Reshaping a minibinder for a Natrinema CGCGG family protein

The binder covers a patch of beta strands and neighbouring loops on its target, a CGCGG family rSAM-modified RiPP protein from unclassified Natrinema. This surface includes a tryptophan, several valines, polar and charged side chains, and a stretch rich in cysteine and glycine.

Target sequence, possibly one domain of the protein: MTQDVSGVEPVTRSQHDASWSANLEGPEHAADRDLLLEQAKDAIDATADGFHVNLVTHGDHGHPETYLWDELEAAFDGIRLEYVDRCGCGGHVTRVHVGGE

Starting minibinder, 79 residues: NLYKLKMKKRIDKFIKKLRKEMDPANVDMFEYHANKLYKKWEKGEISDKEFKEKVLKDFRIFMYDDKELAKELIKILKQ

The two are predicted to dock like this:
């Protein structure tokens, strides 16, 4: 798709010049792992060098190391991933540090 | 349930304080999760203990375990 399709909100509408958290645990993410992967990449793209984004992924897809982390490392040079914890609603929190070593 | 409603109001007041002191995106994420947990708690899907533990856990994640603000939240949750 070369343009936004109605019915799916973007993970963010802004560039983030500070560390932030991206919500990837909505019903649309539970239903569509490809959407979750796409929006995880969009969140990293929207994060300025020297900051991080907490990717909060839907628990239905299991631990993100099994399906997400290799994809992110393949797509981005200069990122560092760490697992933070499970959140209270059963999602998983991956912290992605962008650039700025 | 009047107890749960009072607890919700106390947590919302705490969130307003967080917005003055902490990054808005992280406060939004904490608020999002607290609201989801409250809905489950109101429906009886999680116990009082589970609600309080999970709210505090989410605070520690999204507020980077700020020790002074965590103490304030613990006081609220014990009421």
């Amino acid at each position: 798709m070369t343009q936004d399709v109605s019915g799916v909100e973007p993970v963010t509408r802004s560039q983030h010049d500070a560390s932030w958290s991206a919500n990837l645990e909505g019903p649309e993410h539970a239903a569509d792992r490809d959407l979750l992967l796409e929006q995880a990449k969009d969140a990293i793209d929207a994060t300025a060098d020297g900051f991080h984004v907490n990717l909060v992924t839907h628990g239905d897809h299991g631990h993100p190391e099994t399906y997400l982390w290799d994809e992110l490392e393949a797509a981005f040079d200069g990122i560092r991933l760490e697992y933070v914890d499970r959140c209270g609603c059963g999602g998983h929190v991956t912290r992605v540090h962008v650039g700025g070593e | 349930n009047l107890y749960k409603l009072k607890m919700k109001k106390r947590i919302d007041k705490f969130i307003k304080k967080l917005r003055k002191e902490m990054d808005p995106a992280n406060v939004d994420m904490f608020e999002y999760h607290a609201n989801k947990l409250y809905k489950k708690w109101e429906k009886g899907e999680i116990s009082d203990k589970e609600f309080k533990e999970k709210v505090l856990k989410d605070f520690r994640i999204f507020m980077y375990d700020d020790k002074e603000l965590a103490k304030e939240l613990i006081k609220i949750l014990k009421q």

Every structure and binding outcome here comes from computation, not experiment. Each round makes one substitution in the parent, the best design so far. Target residues are always marked as such, and all others belong to the binder.

1. Problem: What does p.Lys54Thr do in helix 3? Solution: Predicted affinity is lower, so Lys54 stays. Threonine still rests against target Gly88 but lacks lysine's hydrogen bond to that residue's backbone, and Asp58 loses contact with target Cys87. A beta-branched side chain may also sit poorly in this helix.

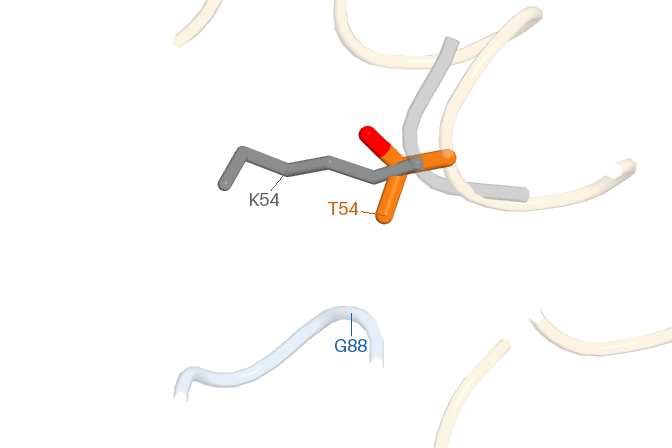
The p.Lys54Thr site beside target Gly88, with the old side chain gray, the new one orange and the target blue. The close-ups each come from a single predicted structure, whose polar contacts are dashed; the description keeps to bonds found in a majority of the models.

2. Problem: How does p.His33Tyr fare in helix 2? Solution: It underperforms in silico and is dropped. Tyrosine keeps histidine's hydrogen bond to target Glu25 and its packing against target Glu25, Cys87 and Cys89, and also reaches target Val56. However, Ala25 parts from target Trp20, suggesting that the larger ring shifts the helix.

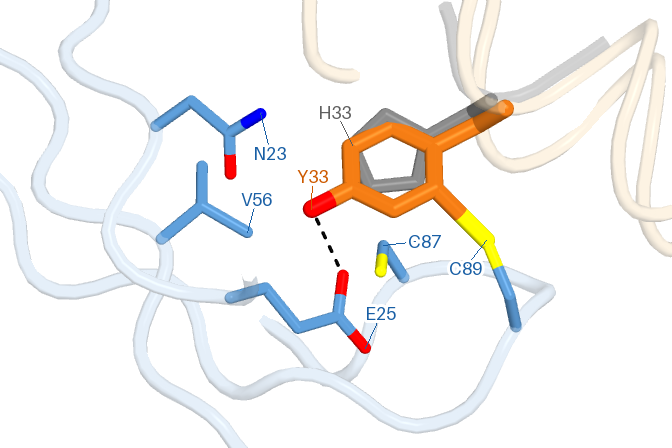
The p.His33Tyr site with target Asn23, Glu25, Val56, Cys87 and Cys89.

3. Problem: What follows from p.Asp58Glu in helix 3? Solution: The design is far less likely to bind, by the model, and Asp58 stays. Aspartate lies against target Cys87 and hydrogen-bonds to the backbone of target Gly88. With glutamate, the binder cannot be placed reliably. The charge is unchanged, so the extra length is the likely trouble.

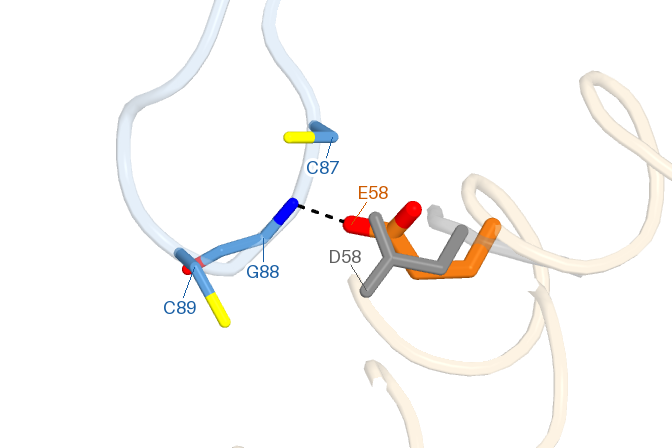
The p.Asp58Glu site with target Cys87, Gly88 and Cys89.

4. Problem: How does helix 2 respond to p.Ala25Val? Solution: The variant is predicted to bind more weakly and is set aside. Valine keeps alanine's contact with target Trp20 and adds target His16, while Leu37 gains target Gly88. But Met29 leaves target Val56, and hydrogen bonds vanish between Asn26 and target Ser21 and between Lys54 and target Gly88. Added bulk here may displace the neighbours.

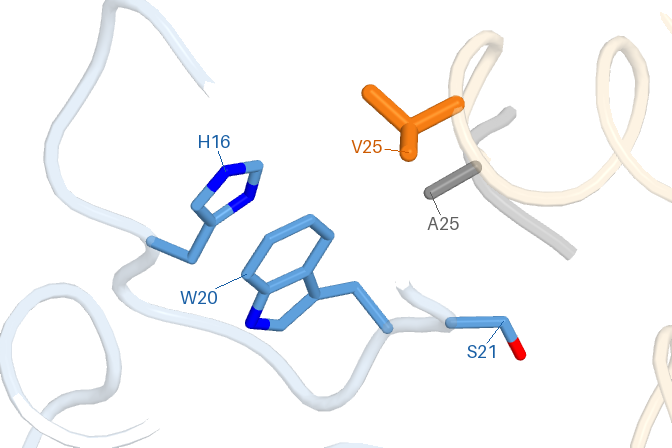
The p.Ala25Val site with target His16, Trp20 and Ser21.

5. Problem: What comes of p.Leu37Glu in helix 2? Solution: It brings a predicted loss, and the parent stands. Leucine packs against target Cys89, whereas glutamate hydrogen-bonds to that residue's backbone and touches target Gly88. Asp58 also loses target Cys87. The new bond probably does not repay placing a charge where a hydrophobic group sits.

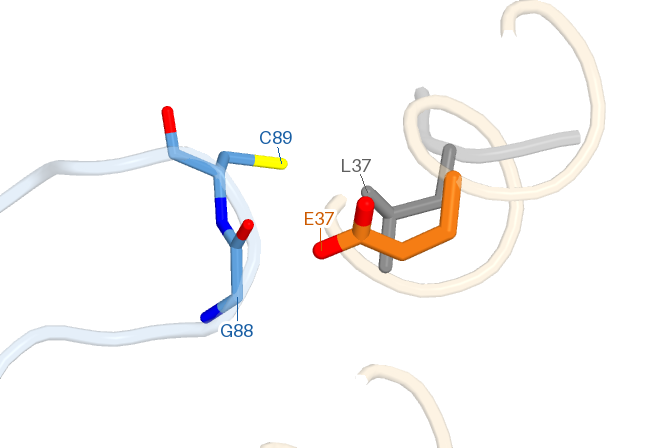
The p.Leu37Glu site with target Gly88 and Cys89.

6. Problem: What does p.Lys40Asn do in helix 2? Solution: Predicted affinity is about the same, so the parent is retained. Lysine only grazes target Cys89, and asparagine makes no lasting contact. The hydrogen bond from Lys54 to target Gly88 disappears at no evident cost.

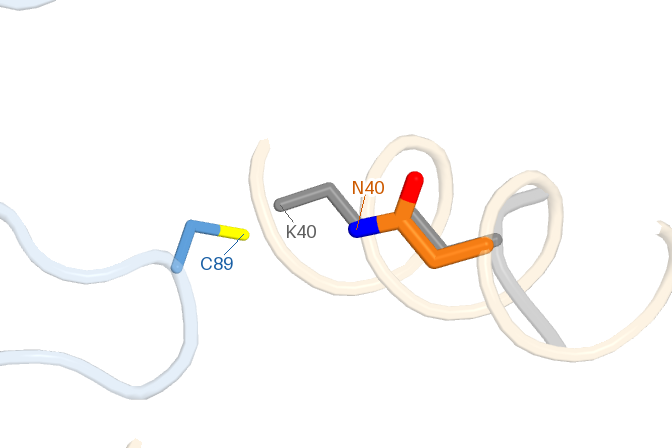
The p.Lys40Asn site with target Cys89.

7. Problem: How does p.Tyr64Val fare in the loop after helix 3? Solution: The model makes it less likely to bind, and Tyr64 stays. Tyrosine hydrogen-bonds to target His52 and Asn54 and leans on target His52 and Arg95. Valine, short and nonpolar, keeps none of this, which plausibly explains the result.

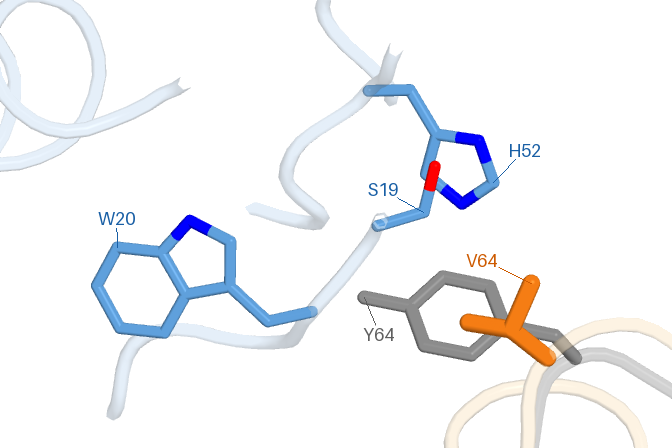
The p.Tyr64Val site with target Ser19, Trp20 and His52, the old binder overlaid on the new pose.

8. Problem: What follows from p.Met63Phe in helix 3? Solution: It outperforms in silico and becomes the parent. Neither side chain holds a contact with the target, and the only interface change is that Met29 leaves target Ala22. The contacts do not explain the improvement.

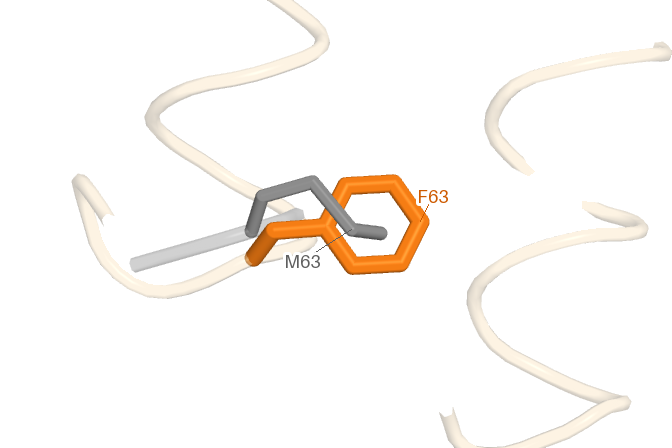
The p.Met63Phe site, with no target residue near enough to draw.

9. Problem: How does helix 2 respond to p.Leu37Gln? Solution: Predicted affinity is much lower, so Leu37 stays. Glutamine trades leucine's packing against target Cys89 for a hydrogen bond to the backbone of target Gly88, and Tyr64 loses its bond to target Asn54. Glutamine is neutral, so lost hydrophobic packing fits this round and round 5 better than charge alone does.

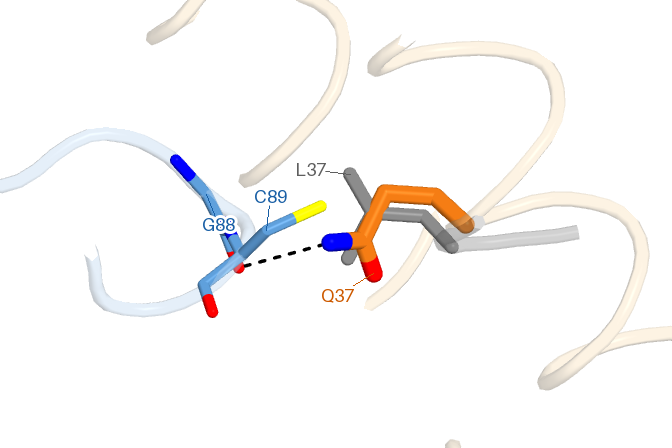
The p.Leu37Gln site with target Gly88 and Cys89.

10. Problem: What comes of p.Ala70Lys in helix 4? Solution: The design is predicted to bind more tightly, and Lys70 joins Phe63 in the parent. Neither alanine nor lysine steadily engages the target. Lys54 and Lys57 even lose their hydrogen bonds to the backbone of target Gly88 and Arg86, respectively, so the contacts leave this result unexplained.

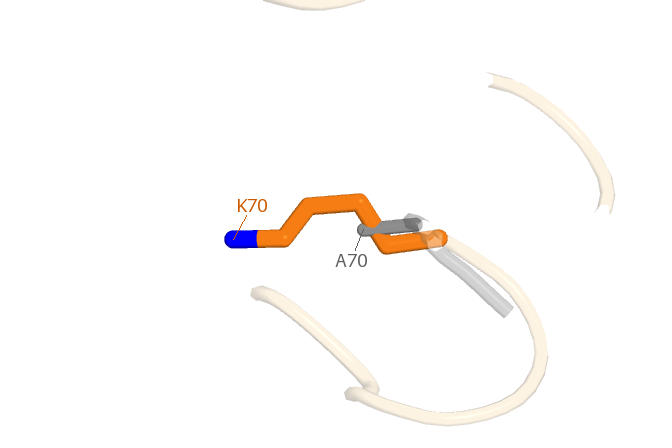
The p.Ala70Lys site, with no target residue within drawing range.

11. Problem: What does p.Met22Leu do in the loop before helix 2? Solution: It causes a large predicted loss and is dropped. Neither residue stays in touch with the target, and the contacts offer no reason. Methionine might help shape the loop, but that is conjecture.

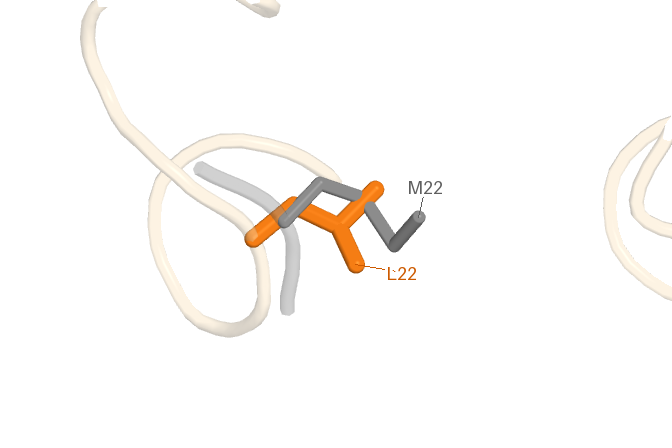
The p.Met22Leu site, with no target residue close enough to show.

12. Problem: How does p.Phe62Val fare in helix 3? Solution: It is predicted to bind much more weakly, and Phe62 stays. The ring covers target Ser21 and Val56, while valine merely brushes that serine. Lys57 and Asp58 gain contacts, but His33, Lys36 and Ile61 lose packing against target Glu25, Cys89 and Val84, respectively. Valine seems too small to fill the space over the strands.

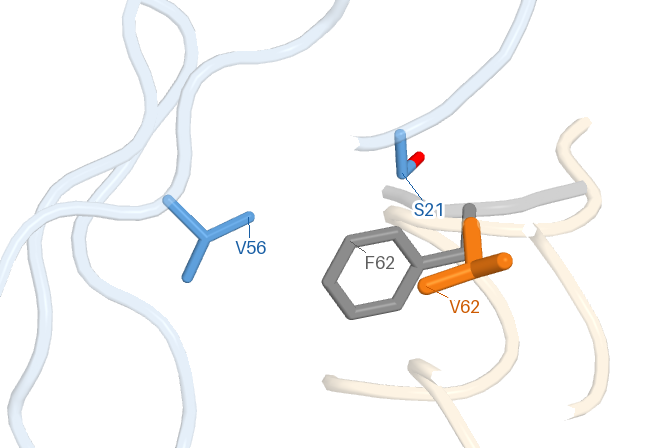
The p.Phe62Val site with target Ser21 and Val56.

13. Problem: What follows from p.Leu37Phe in helix 2? Solution: It underperforms badly in silico and is discarded. Phenylalanine keeps leucine's contact with target Cys89 and adds target Gly88, and Lys54 and Lys57 regain their bonds to the target backbone. Yet Tyr32 leaves target Glu25, and Tyr64 loses its bond to target Asn54. Together with the polar variants, this suggests that both leucine's size and its hydrophobicity matter.

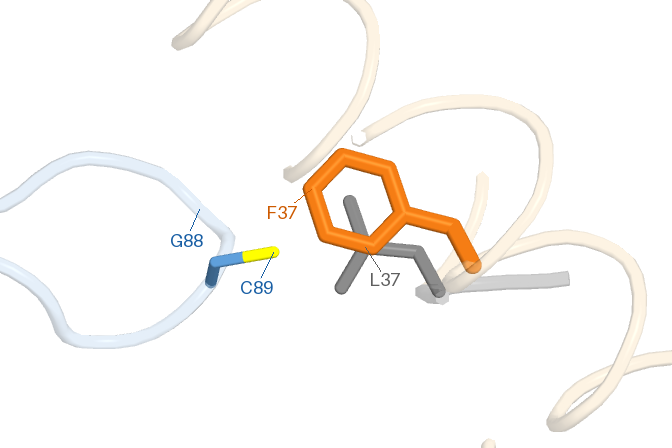
The p.Leu37Phe site with target Gly88 and Cys89.

14. Problem: How does helix 3 respond to p.Lys57His? Solution: Predicted affinity is lower, and Lys57 remains. Both residues lie against target Asp85, but lysine's salt bridge becomes a hydrogen bond. Histidine also bonds to the backbone of target Arg86, while Ile61 loses target Asp85. A mostly neutral histidine probably suits this acid less well than a full positive charge.

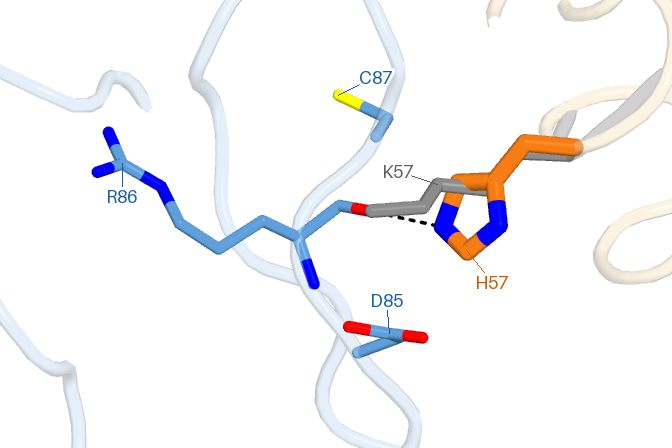
The p.Lys57His site with target Asp85, Arg86 and Cys87.

15. Problem: What comes of p.Asp23Glu in the loop before helix 2? Solution: It gives a predicted gain and is carried forward with Phe63 and Lys70. Aspartate only skims target Ala18, Ser19 and Trp20, whereas glutamate settles against that tryptophan. The extra methylene probably supplies the reach, outweighing the contact that Met29 loses with target Ser21.

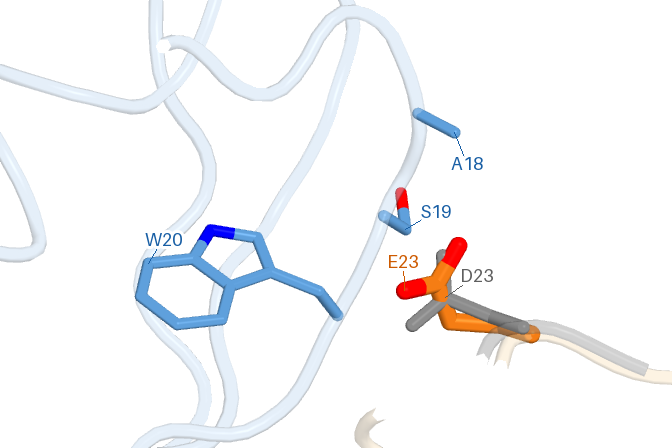
The p.Asp23Glu site with target Ala18, Ser19 and Trp20.

16. Problem: What does p.Tyr64Phe do in the loop after helix 3? Solution: By the model, the design is far less likely to bind, so Tyr64 stays. The hydrogen bonds to target His52 and Asn54 disappear, and packing dwindles to a faint touch on target Arg95. Lys57 also stops packing against target Asp85. As with valine, the hydroxyl is missing, which suggests that it anchors the ring.

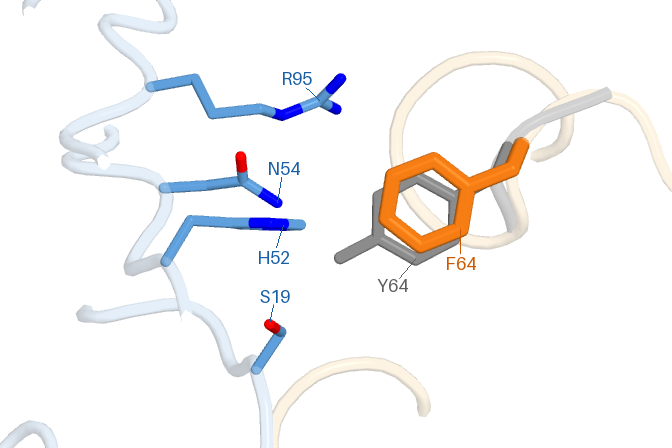
The p.Tyr64Phe site with target Ser19, His52, Asn54 and Arg95.

17. Problem: How does p.Lys54Leu fare in helix 3? Solution: It roughly ties in silico, and the parent is unchanged. Leucine rests on target Gly88 as lysine does, though Lys57 loses its packing against target Asp85. It may cost less than threonine because it suits a helix better, or because Lys54 in this parent has no hydrogen bond to lose.

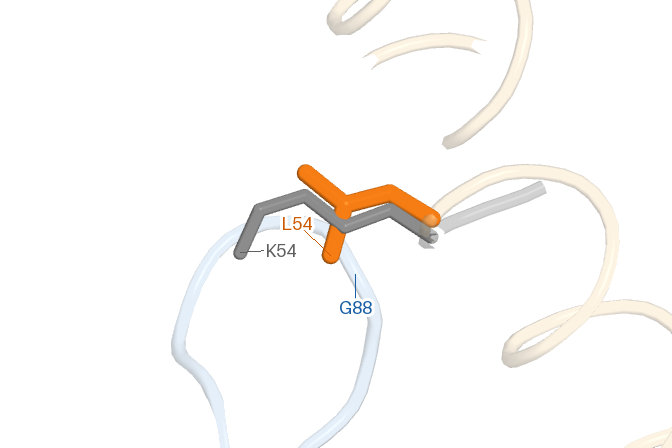
The p.Lys54Leu site with target Gly88.

18. Problem: What follows from p.Ala25Ser in helix 2? Solution: Predicted affinity is essentially level, and Ala25 stays. Serine keeps the contact with target Trp20, touches target Ser21 and hydrogen-bonds to its backbone, while Asn26 slips off target Trp20. These changes may cancel. Set beside valine, the result suggests that small size is what counts here.

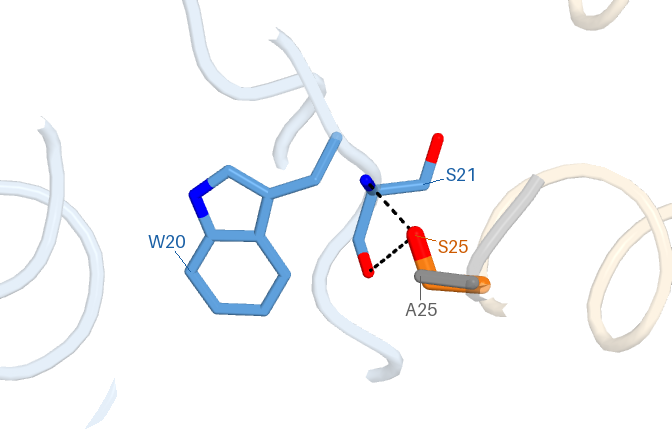
The p.Ala25Ser site with target Trp20 and Ser21.

19. Problem: How does helix 2 respond to p.Asn26Ser? Solution: The predicted loss is large, and Asn26 is kept. Asparagine lies against target Trp20 and bonds to both the backbone and side chain of target Ser21. Serine keeps only the side-chain bond. Tyr32 and His33 lose packing against target Glu25, although Lys36 gains a salt bridge there and Lys57 bonds to the backbone of target Arg86. Serine appears too short to replace the amide.

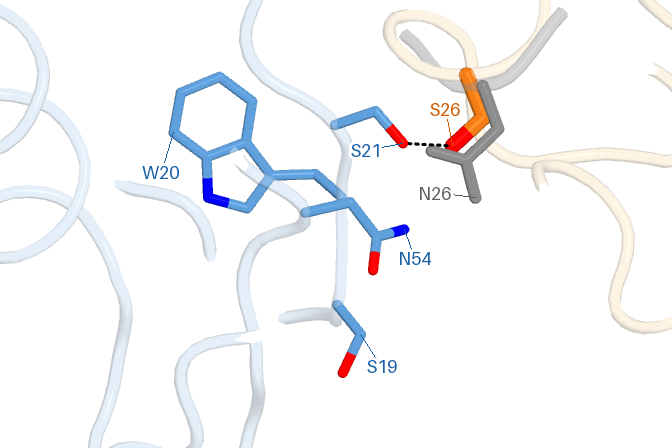
The p.Asn26Ser site with target Ser19, Trp20, Ser21 and Asn54.

The best design overall carries p.Asp23Glu, p.Met63Phe and p.Ala70Lys. It is predicted to bind much more tightly than the starting design, and its interface is modelled with confidence.

Final sequence: NLYKLKMKKRIDKFIKKLRKEMEPANVDMFEYHANKLYKKWEKGEISDKEFKEKVLKDFRIFFYDDKELKKELIKILKQ

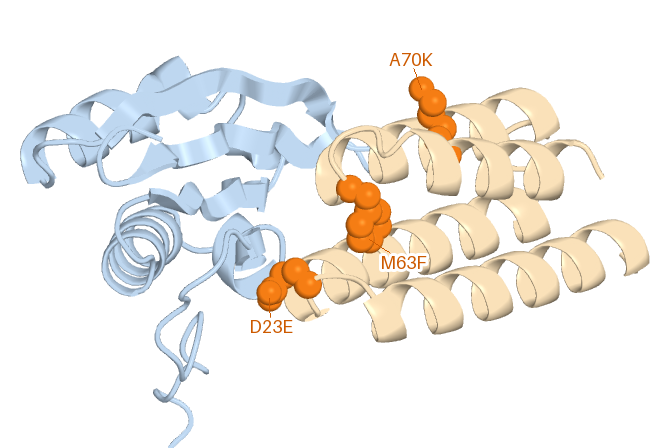
The final complex, with the target pale blue, the binder pale orange and the side chains that differ from the start as orange spheres.

Over the target's strands, the predictions favor Tyr64 with its hydroxyl for target His52 and Asn54, a large ring at Phe62 over target Ser21 and Val56, and the amide of Asn26 for target Ser21. Beside target Trp20, they prefer glutamate to aspartate at position 23 and a small residue at 25. Met29 and Ile61 add hydrophobic packing, though neither is tested by substitution.

Around the target's cysteine and glycine stretch, they favor a positive Lys57 opposite target Asp85, a short Asp58 at the backbone of target Gly88, an aliphatic Leu37 against target Cys89, and histidine over tyrosine at 33. Away from the interface, they prefer Met22, Phe63 and Lys70, for reasons the contacts do not reveal.

The predictions argue against lengthening Asp58, shrinking Asn26 or Phe62, removing the hydroxyl of Tyr64, putting valine at 25 or threonine at 54, and making position 37 polar or aromatic, even when the change creates a new contact.